Engineer: The target is conjugal transfer protein TraR from Cupriavidus: MEGDMSHLNPEQLAALRGRLDARERELQPLYQQGRDRPSSNPAREPQDLVDTAEGVNEELDRAALQQHYRGELDDIAQARERMDAGEYGVCQDCEQEIPYERLLANPTATRCAPCQERRERTFAT

The starting antibody Fv, numbered sequentially along each chain, is: VH: QVQLVQSGAEVKKPGASVKVSCKASGYPITWRLINWVRQATGQGLEWMGWMNPDDGDTGYAQKFQGRVTMTRNTSISTAYMELSSLRSEDTAVYYCARLGVITKTGGSGGFRVWGQGTTVTVSS VL: QSVLTQPPSVSAAPGQKVTISCSGSSSNIGSNDVYWYQQLPGTAPKLLIYSNSNRPNGIPDRFSGSKSGTSATLGITGLQTGDEADYYCGTRDDSFFFAYVFGGGTKLTVL

Predicted structure:
């Protein structure tokens, strides 16, 4: 039985690798740009509560965005590792095959939609 | 090569607790759930629960709810199962297991990778 | 007492055929794939059949599986003395997120 082709064929895997590569190319300059900038440390020159709160909020937003970019780059790297190990496209929780359409929309997905929804309900509330 | 290696045998008294370790090698432990299954001497397999090493989430079989705690330390690729308030009926071999993937073929599900088992003896 | 019901034992002579049944309900076998495990004495269980009827690499084709409705069957032909083992069916159960259940096990004796 030809099991390697039952779910994702070589064309589909190549398309998904291409999407990962394209997204990485998009993210690398965004991540590098934020990492290279000097910090606008809130302790630098607070003038009043409004200015101080605004500066702190901007640094927190920038740090959150950097953490998001780093996380997405890590997810891309892990998706490639899963592809190389033959474990890509299978739900981390229930081990059902993740549909190609879902992977096309989110190539770093590690869960099928039902498992992702259950997890989001658990941690969102 | 994907492997799960468990801690050694334990002898405990009733009322004590036991904590069994399960070290994963050959893959990042966060990729798959770790399940725990036990087997009393001469008895069948009994599923105890799962633990997701990625976030520490768990699902326990009703029978063990309130007595079992499954945890992990991902920095050393190790999962743990702790069973408290031990009784003689808890004397068993305890296995960790993960579900297997057979190269995108739909060969998912089923416990393909098992630890070697940890014998826990509860006696007075 | 197990969620899935198997006969406690079966036996047959070398070269013969046996089947091992596994009965469940709509919330487990009826809705989920069935898996079979072989446990040789003193060893951890080994996956024998996955997704109802598929064999992992290294499992000879004299082992077969099937599922119909809420029941599953393991078939073993050309019995050998090395097939003496305990056999378990297992599947997910829809009772809660990723619950799993086993049959009570069947001891196969090759006489």
């Amino acid at each position: 039985m030809e099991g390697d082709m039952s779910h994702l064929n070589p064309e589909q895997l190549a398309a998904l690798r291409g999407r990962l590569d394209a997204r990485e190319r998009e993210l690398q300059p965004l991540y590098q740009q934020g990492r290279d900038r000097p910090s606008s440390n809130p302790a630098r020159e607070p003038q009043d509560l409004v200015d101080t709160a605004e500066g702190v909020n901007e640094e927190l937003d920038r740090a959150a965005l950097q953490q998001h970019y780093r996380g997405e780059l890590d997810d891309i790297a892990q998706a490639r590792e899963r592809m190389d190990a033959g474990e890509y496209g299978v739900c981390q929780d229930c081990e059902q095959e993740i549909p190609y359409e879902r992977l096309l929309a989110n190539p770093t997905a590690t869960r099928c939609a039902p498992c992702q929804e259950r997890r989001e309900r658990t941690f969102a509330t | 090569q994907v492997q799960l290696v468990q801690s050694g045998a334990e002898v405990k008294k009733p009322g004590a607790s036991v904590k069994v370790s399960c070290k994963a090698s050959g893959y990042p432990i966060t990729w798959r759930l770790i399940n725990w299954v036990r087997q009393a001497t001469g008895q069948g397999l009994e599923w105890m629960g799962w633990m997701n090493p990625d976030d520490g989430d768990t699902g326990y079989a009703q029978k063990f709810q309130g007595r079992v705690t499954m945890t992990r330390n991902t920095s050393i690729s190790t999962a743990y199962m702790e069973l408290s308030s031990l009784r003689s009926e808890d004397t068993a071999v305890y296995y960790c297991a993960r579900l297997g993937v057979i190269t995108k073929t739909g060969g998912s599900g089923g416990f393909r990778v098992w630890g070697q088992g940890t014998t826990v003896t509860v006696s007075s | 007492q197990s969620v899935l019901t198997q006969p406690p034992s079966v036996s047959a002579a070398p070269g013969q055929k046996v089947t091992i049944s596994c009965s469940g309900s709509s919330s487990n076998i009826g809705s989920n794939d069935v898996y079979w495990y072989q446990q040789l004495p003193g060893t951890a269980p080994k996956l024998l059949i996955y997704s109802n009827s598929n064999r992992p690499n290294g499992i000879p084709d004299r082992f077969s599986g099937s599922k119909s409705g809420t029941s599953a069957t393991l078939g073993i032909t050309g019995l050998q003395t090395g097939d003496e083992a305990d056999y378990y069916c297992g599947t997910r159960d829809d009772s809660f997120f990723f619950a799993y259940v086993f049959g009570g096990g069947t001891k196969l004796t090759v006489l």

Analyst: Every structure and effect on binding here is a computational prediction, not a measurement.

Engineer: Heavy-chain Arg32 forms salt bridges with target Glu87 and Glu95, and heavy-chain Asp55 with target Arg119. How does Arg32Ser/Asp55Asn compare in affinity with the starting template?

Analyst: Its predicted affinity falls short, and no reliable pose emerges. Losing complementary charges probably matters, though either substitution could be responsible.

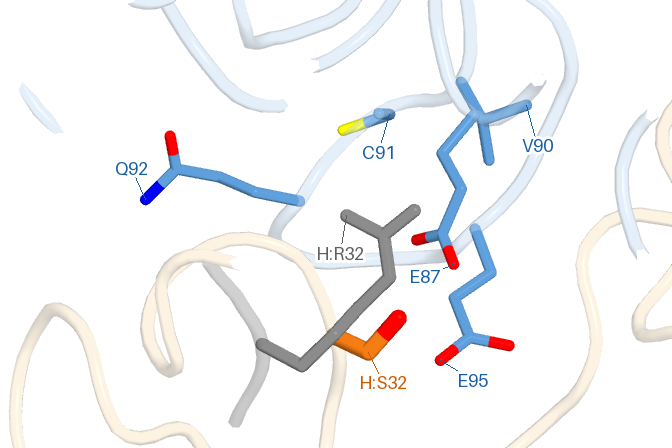
Heavy-chain Arg32Ser, old side chain gray and new orange, with target residues including Glu87 and Glu95 in blue. These views use one predicted model apiece and draw its polar contacts as dashes; the discussion ignores those that don't recur across predictions.

Engineer: Heavy-chain Leu99, in CDR-H3, rests against target Glu95. Does Leu99Tyr tighten or loosen the modelled complex?

Analyst: It tightens the modelled complex and becomes the template. Tyrosine keeps that contact, perhaps offering a broader surface. Heavy-chain Leu33 gains a backbone hydrogen bond to target Glu95, while some packing against target Asp93 and Phe123 disappears.

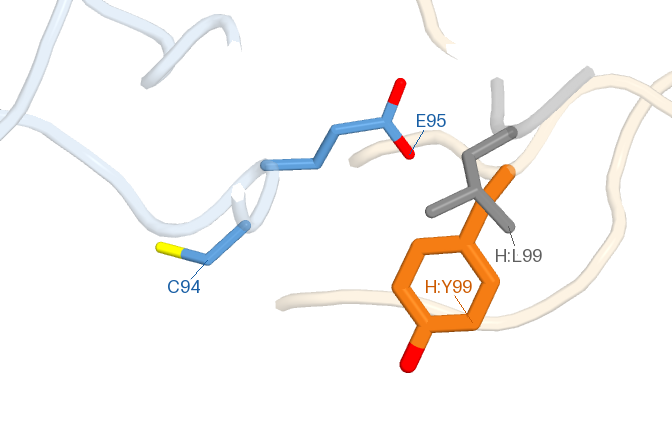
Heavy-chain Leu99Tyr with target Cys94 and Glu95.

Engineer: Heavy-chain Arg98 forms a salt bridge with target Glu87. Does Arg98Ala hurt binding?

Analyst: Yes, predicted binding suffers badly, and the antibody cannot be placed with confidence. Alanine lacks both reach and charge, which suggests this bridge is an anchor.

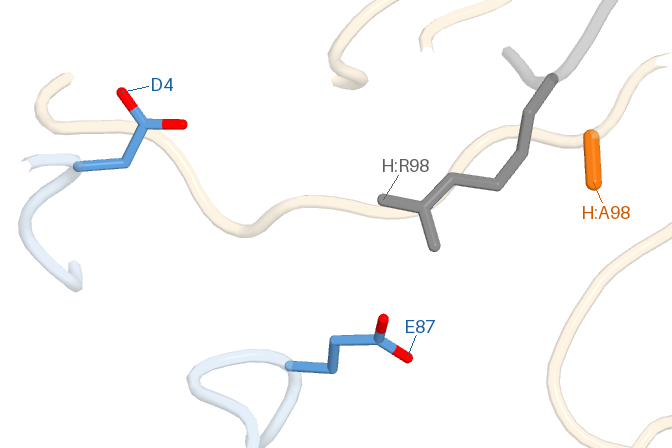
Heavy-chain Arg98Ala with target Asp4 and Glu87.

Engineer: How does heavy-chain Arg32Leu/Asp54Ser compare with the template? The arginine pairs with target Glu87 and Glu95; the aspartate hydrogen-bonds to target Gln92 and pairs with target Arg111.

Analyst: It falls far short in predicted affinity, with no dependable pose. Neither replacement can form a salt bridge, a likely cause, but their effects cannot be separated.

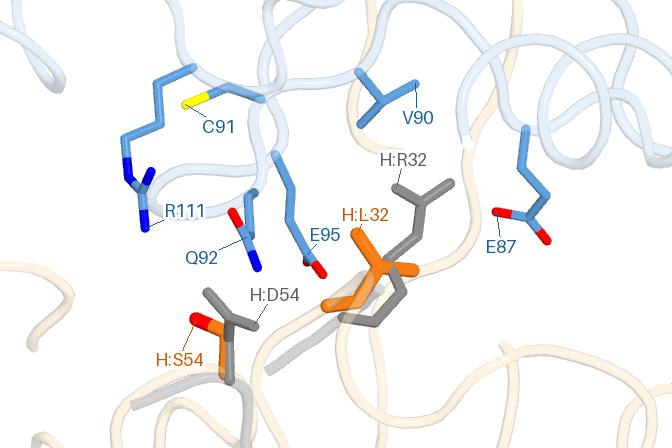
Heavy-chain Arg32Leu/Asp54Ser laid onto the template's pose, with target Glu87, Gln92, Glu95 and Arg111.

Engineer: Heavy-chain Pro28, in CDR-H1, has no lasting target contact. Does Pro28Ala tighten or loosen the complex?

Analyst: Neither; predicted binding is about the same, so the template keeps proline. Alanine also stays clear of the target, and new light-chain contacts bring no evident benefit.

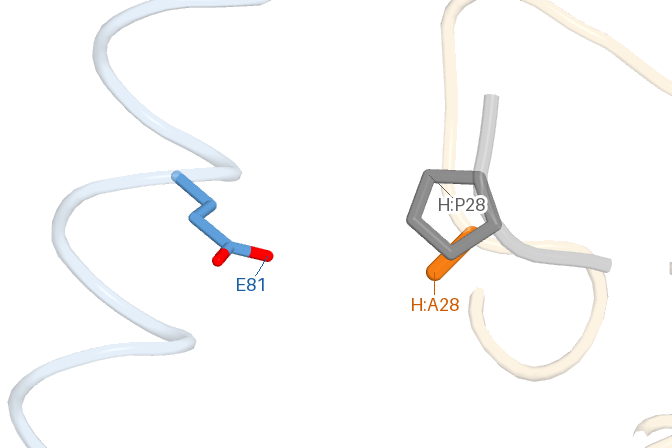
Heavy-chain Pro28Ala with target Glu81.

Engineer: Heavy-chain Gly106, in CDR-H3, only grazes target His7. Does Gly106Arg hurt binding?

Analyst: Yes, it is predicted to hurt. The arginine makes a backbone hydrogen bond to target Glu97, but the pose shifts and heavy-chain Leu33 loses its bond to target Glu95. The loop may need glycine's flexibility.

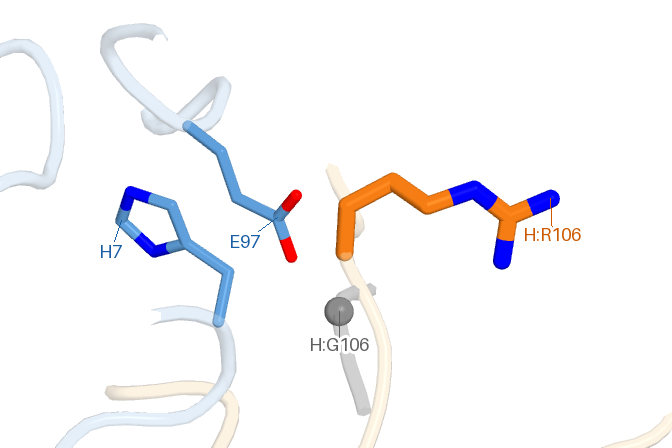
Heavy-chain Gly106Arg with target His7 and Glu97.

Engineer: Heavy-chain Ile102 makes no consistent contact, while light-chain Phe98, in CDR-L3, lies against target Asp93 and Cys94. How does Ile102Val/Phe98His compare?

Analyst: This candidate outperforms the template in predicted affinity and replaces it. Valine meets target Glu97, and histidine hydrogen-bonds to target Glu95 and the Cys94 backbone. Light-chain Phe97 adds packing against target Asp93 and Cys115. A polar ring plausibly suits this acidic patch, though neither substitution can take sole credit.

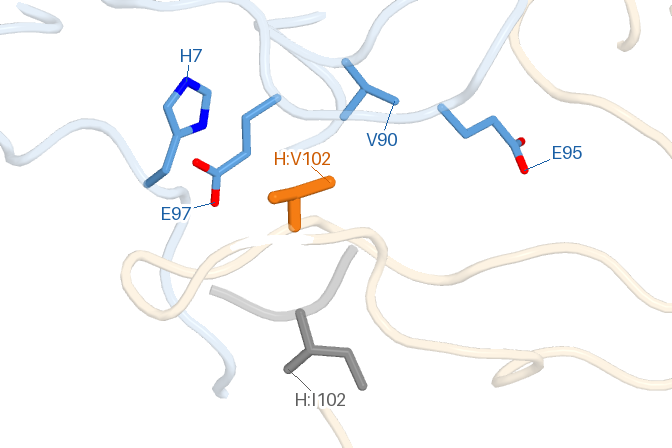
Heavy-chain Ile102Val, the old binder laid onto the new pose, with target Val90, Glu95 and Glu97.

Engineer: Light-chain Arg92 hydrogen-bonds to the backbone of target Cys94. Does Arg92Gln tighten or loosen the complex?

Analyst: It loosens the modelled complex. Glutamine bonds to target Gln96 instead, and probably cannot make up for a positive charge near so many acidic residues.

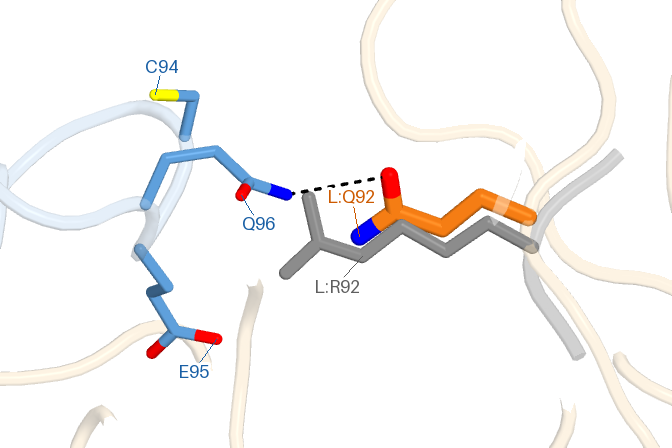
Light-chain Arg92Gln with target Cys94, Glu95 and Gln96.

Engineer: Heavy-chain Asp54, in CDR-H2, now sits against target Gln92. Does Asp54Tyr hurt binding?

Analyst: Yes, the predicted loss is large. Tyrosine still touches that glutamine, and the mixed contact changes elsewhere do not explain the drop. The position may prefer a small acidic side chain.

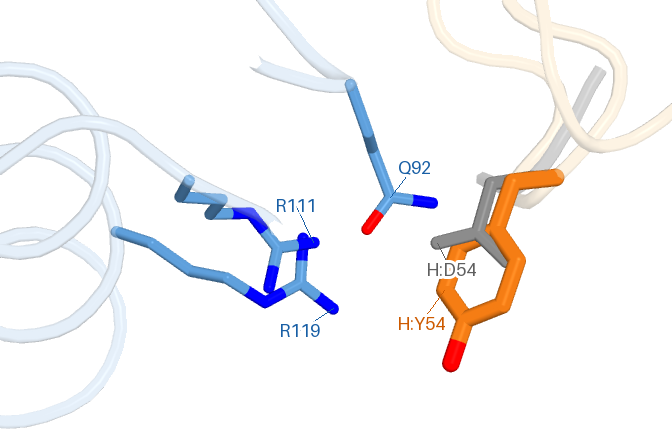
Heavy-chain Asp54Tyr with target Gln92, Arg111 and Arg119.

Engineer: Heavy-chain Arg32 pairs with target Glu87 and Glu95, and heavy-chain Asp57 with target Arg118. How does Arg32Ser/Asp57Leu measure up?

Analyst: Its expected affinity is far below the template's, and its placement is uncertain. Removing this arginine again accompanies a loss, suggesting its charge matters, although the missing aspartate may contribute.

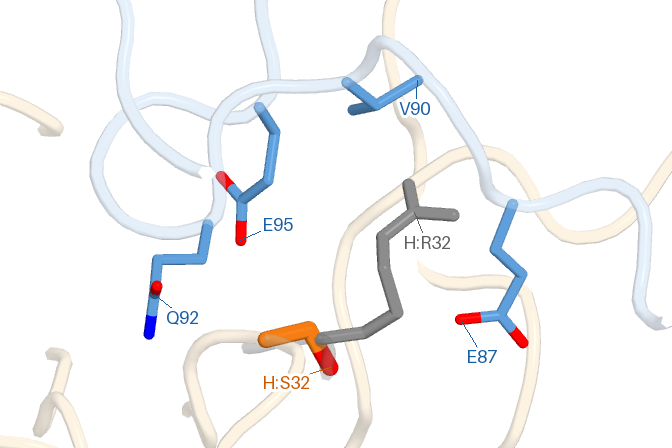
Heavy-chain Arg32Ser with target Glu87, Val90, Gln92 and Glu95.

Engineer: Heavy-chain Thr30 makes a backbone hydrogen bond to target Gln92, and light-chain Phe97 covers target Asp93, Cys94, Cys115 and Arg118. Is the complex tighter or looser with Thr30Leu/Phe97Gly?

Analyst: It is computed to be looser, with a shifted pose. Leucine preserves the backbone bond, whereas glycine makes no stable contact, so the missing ring is the likelier cause.

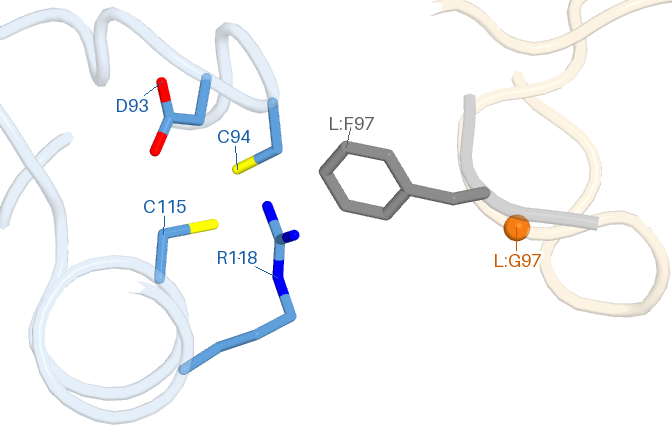
Light-chain Phe97Gly with target Asp93, Cys94, Cys115 and Arg118.

Engineer: Does light-chain Phe97Met alone, at that same patch, hurt binding?

Analyst: Yes, predicted binding weakens. Methionine retains only the contact with target Arg118, and heavy-chain Arg112 loses its salt bridge to target Asp4. A flexible hydrophobic chain apparently cannot cover what the flat ring does.

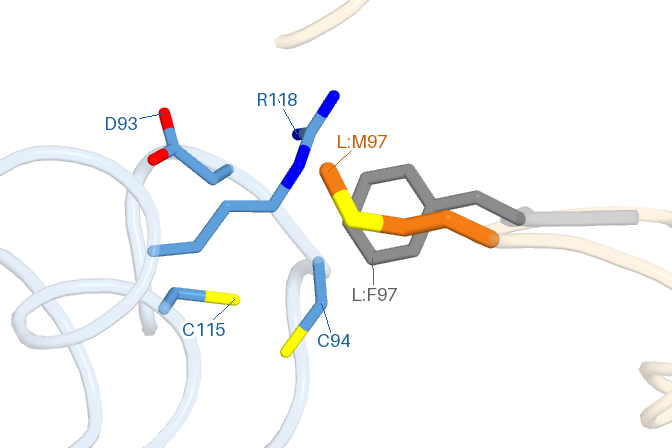
Light-chain Phe97Met with target Asp93, Cys94, Cys115 and Arg118.

Engineer: Heavy-chain Asp54 and Val102 touch target Gln92 and Glu97, respectively. How does Asp54Gln/Val102His compare with the template?

Analyst: It falls far short in predicted affinity. Glutamine only brushes the target, histidine moves to target Ser6, and the shifted pose loses the salt bridge to target Asp4. This fits a preference for the aspartate, though histidine's bulk may also matter.

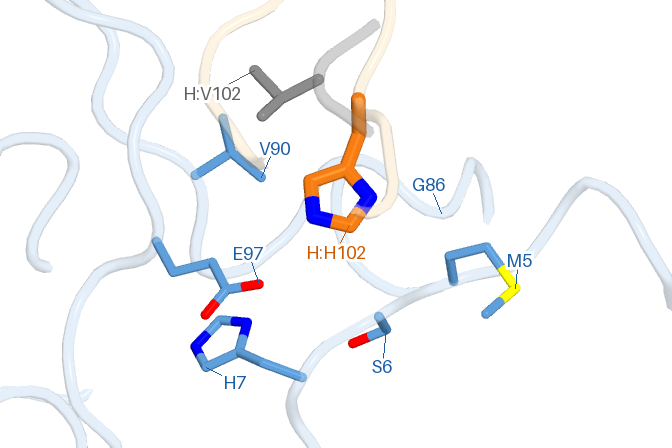
Heavy-chain Val102His, the old binder laid onto the new pose, with target Ser6, Val90 and Glu97.

Engineer: Heavy-chain Val101 leans on target Glu87, and heavy-chain Arg112 pairs with target Asp4. Does Val101Arg/Arg112Val tighten or loosen the complex?

Analyst: It loosens the predicted complex and alters the pose. The new arginine lies against target Val90 without a salt bridge, and the new valine finds no steady partner. Net charge is unchanged, so its placement seems to matter.

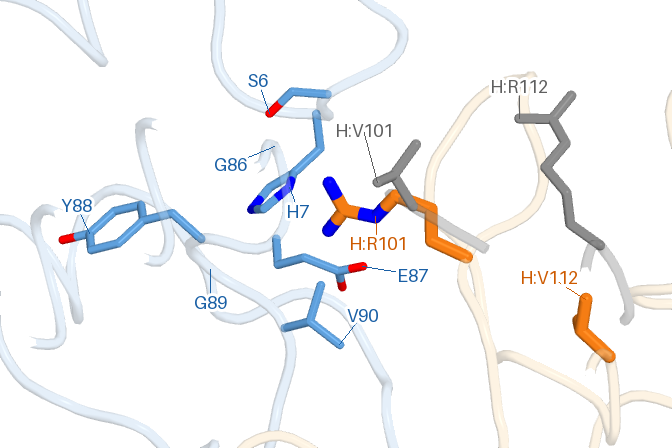
Heavy-chain Val101Arg/Arg112Val with target Ser6, Glu87 and Val90.

Engineer: Heavy-chain Tyr99 rests against target Glu95, while light-chain Tyr100 has no persistent contact. Does Tyr99Trp/Tyr100Arg hurt binding?

Analyst: No, it is predicted to help, and this candidate becomes the template. Tryptophan lies against target Glu95, and the new arginine forms a salt bridge with it. As the pose shifts, heavy-chain Arg32 gives up that glutamate and gains a hydrogen bond to the backbone of target Glu87. Broad packing plus charge pairing may explain the gain, but neither substitution is isolated.

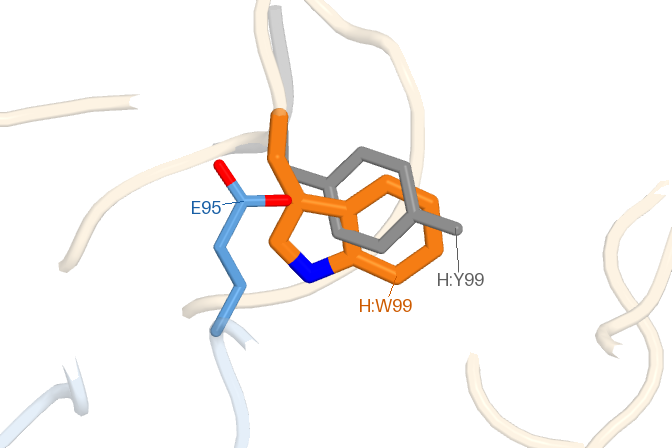
Heavy-chain Tyr99Trp with target Glu95.

Engineer: Heavy-chain Trp99 contacts target Glu95, and light-chain Arg92 now hydrogen-bonds to target Gln96. How does Trp99His/Arg92Leu compare?

Analyst: Its predicted affinity is far lower. Histidine hydrogen-bonds to target Glu95, but leucine loses contact, the pose moves, and other heavy-chain bonds to target Asp4, Glu95 and Glu97 disappear. The lost charge probably contributes, as with light-chain Arg92Gln, and the smaller ring may too.

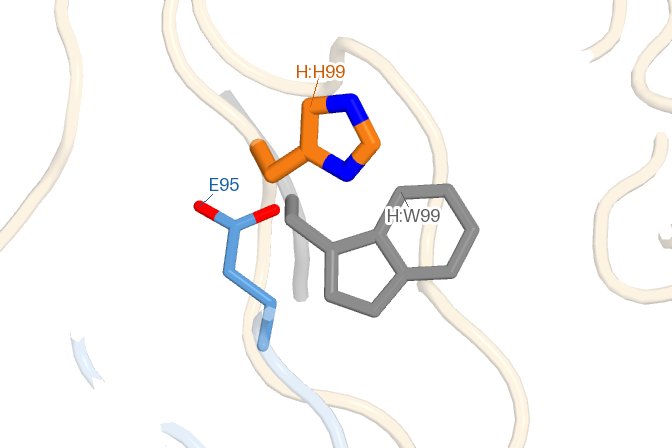
Heavy-chain Trp99His with target Glu95.

Engineer: Which candidate ranks best overall?

Analyst: The one carrying heavy-chain Leu99Trp/Ile102Val and light-chain Phe98His/Tyr100Arg. Its predicted binding is far better than the start's, with moderate confidence in the interface. Its sequence is: VH: QVQLVQSGAEVKKPGASVKVSCKASGYPITWRLINWVRQATGQGLEWMGWMNPDDGDTGYAQKFQGRVTMTRNTSISTAYMELSSLRSEDTAVYYCARWGVVTKTGGSGGFRVWGQGTTVTVSS VL: QSVLTQPPSVSAAPGQKVTISCSGSSSNIGSNDVYWYQQLPGTAPKLLIYSNSNRPNGIPDRFSGSKSGTSATLGITGLQTGDEADYYCGTRDDSFFHARVFGGGTKLTVL

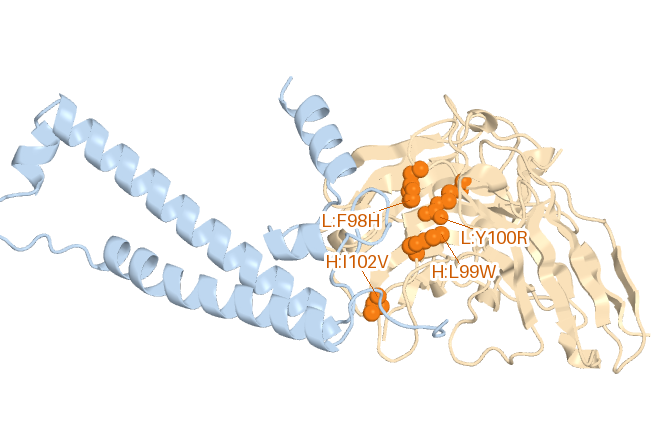
The final complex, target pale blue and binder pale orange, with side chains that differ from the start as orange spheres.

Engineer: What does this target want from a binder?

Analyst: The predictions favor arginines facing its acidic loops: heavy-chain Arg32 and Arg98 at target Glu87, heavy-chain Arg112 at target Asp4, and light-chain Arg100 at target Glu95, with light-chain Arg92 alongside. In return, heavy-chain Asp55 and Asp57 meet the target's helical Arg119 and Arg118, and heavy-chain Asp54 bonds to target Gln92.

They also favor broad rings at heavy-chain Trp99 and light-chain Phe97, and a hydrogen-bonding ring at light-chain His98. Heavy-chain Trp31 supplies further packing, though no candidate varies it.

Single substitutions argue most directly against neutralizing heavy-chain Arg98 or light-chain Arg92, putting bulky residues at heavy-chain Asp54 or Gly106, and removing the ring of light-chain Phe97. Preferences drawn from paired substitutions are less certain.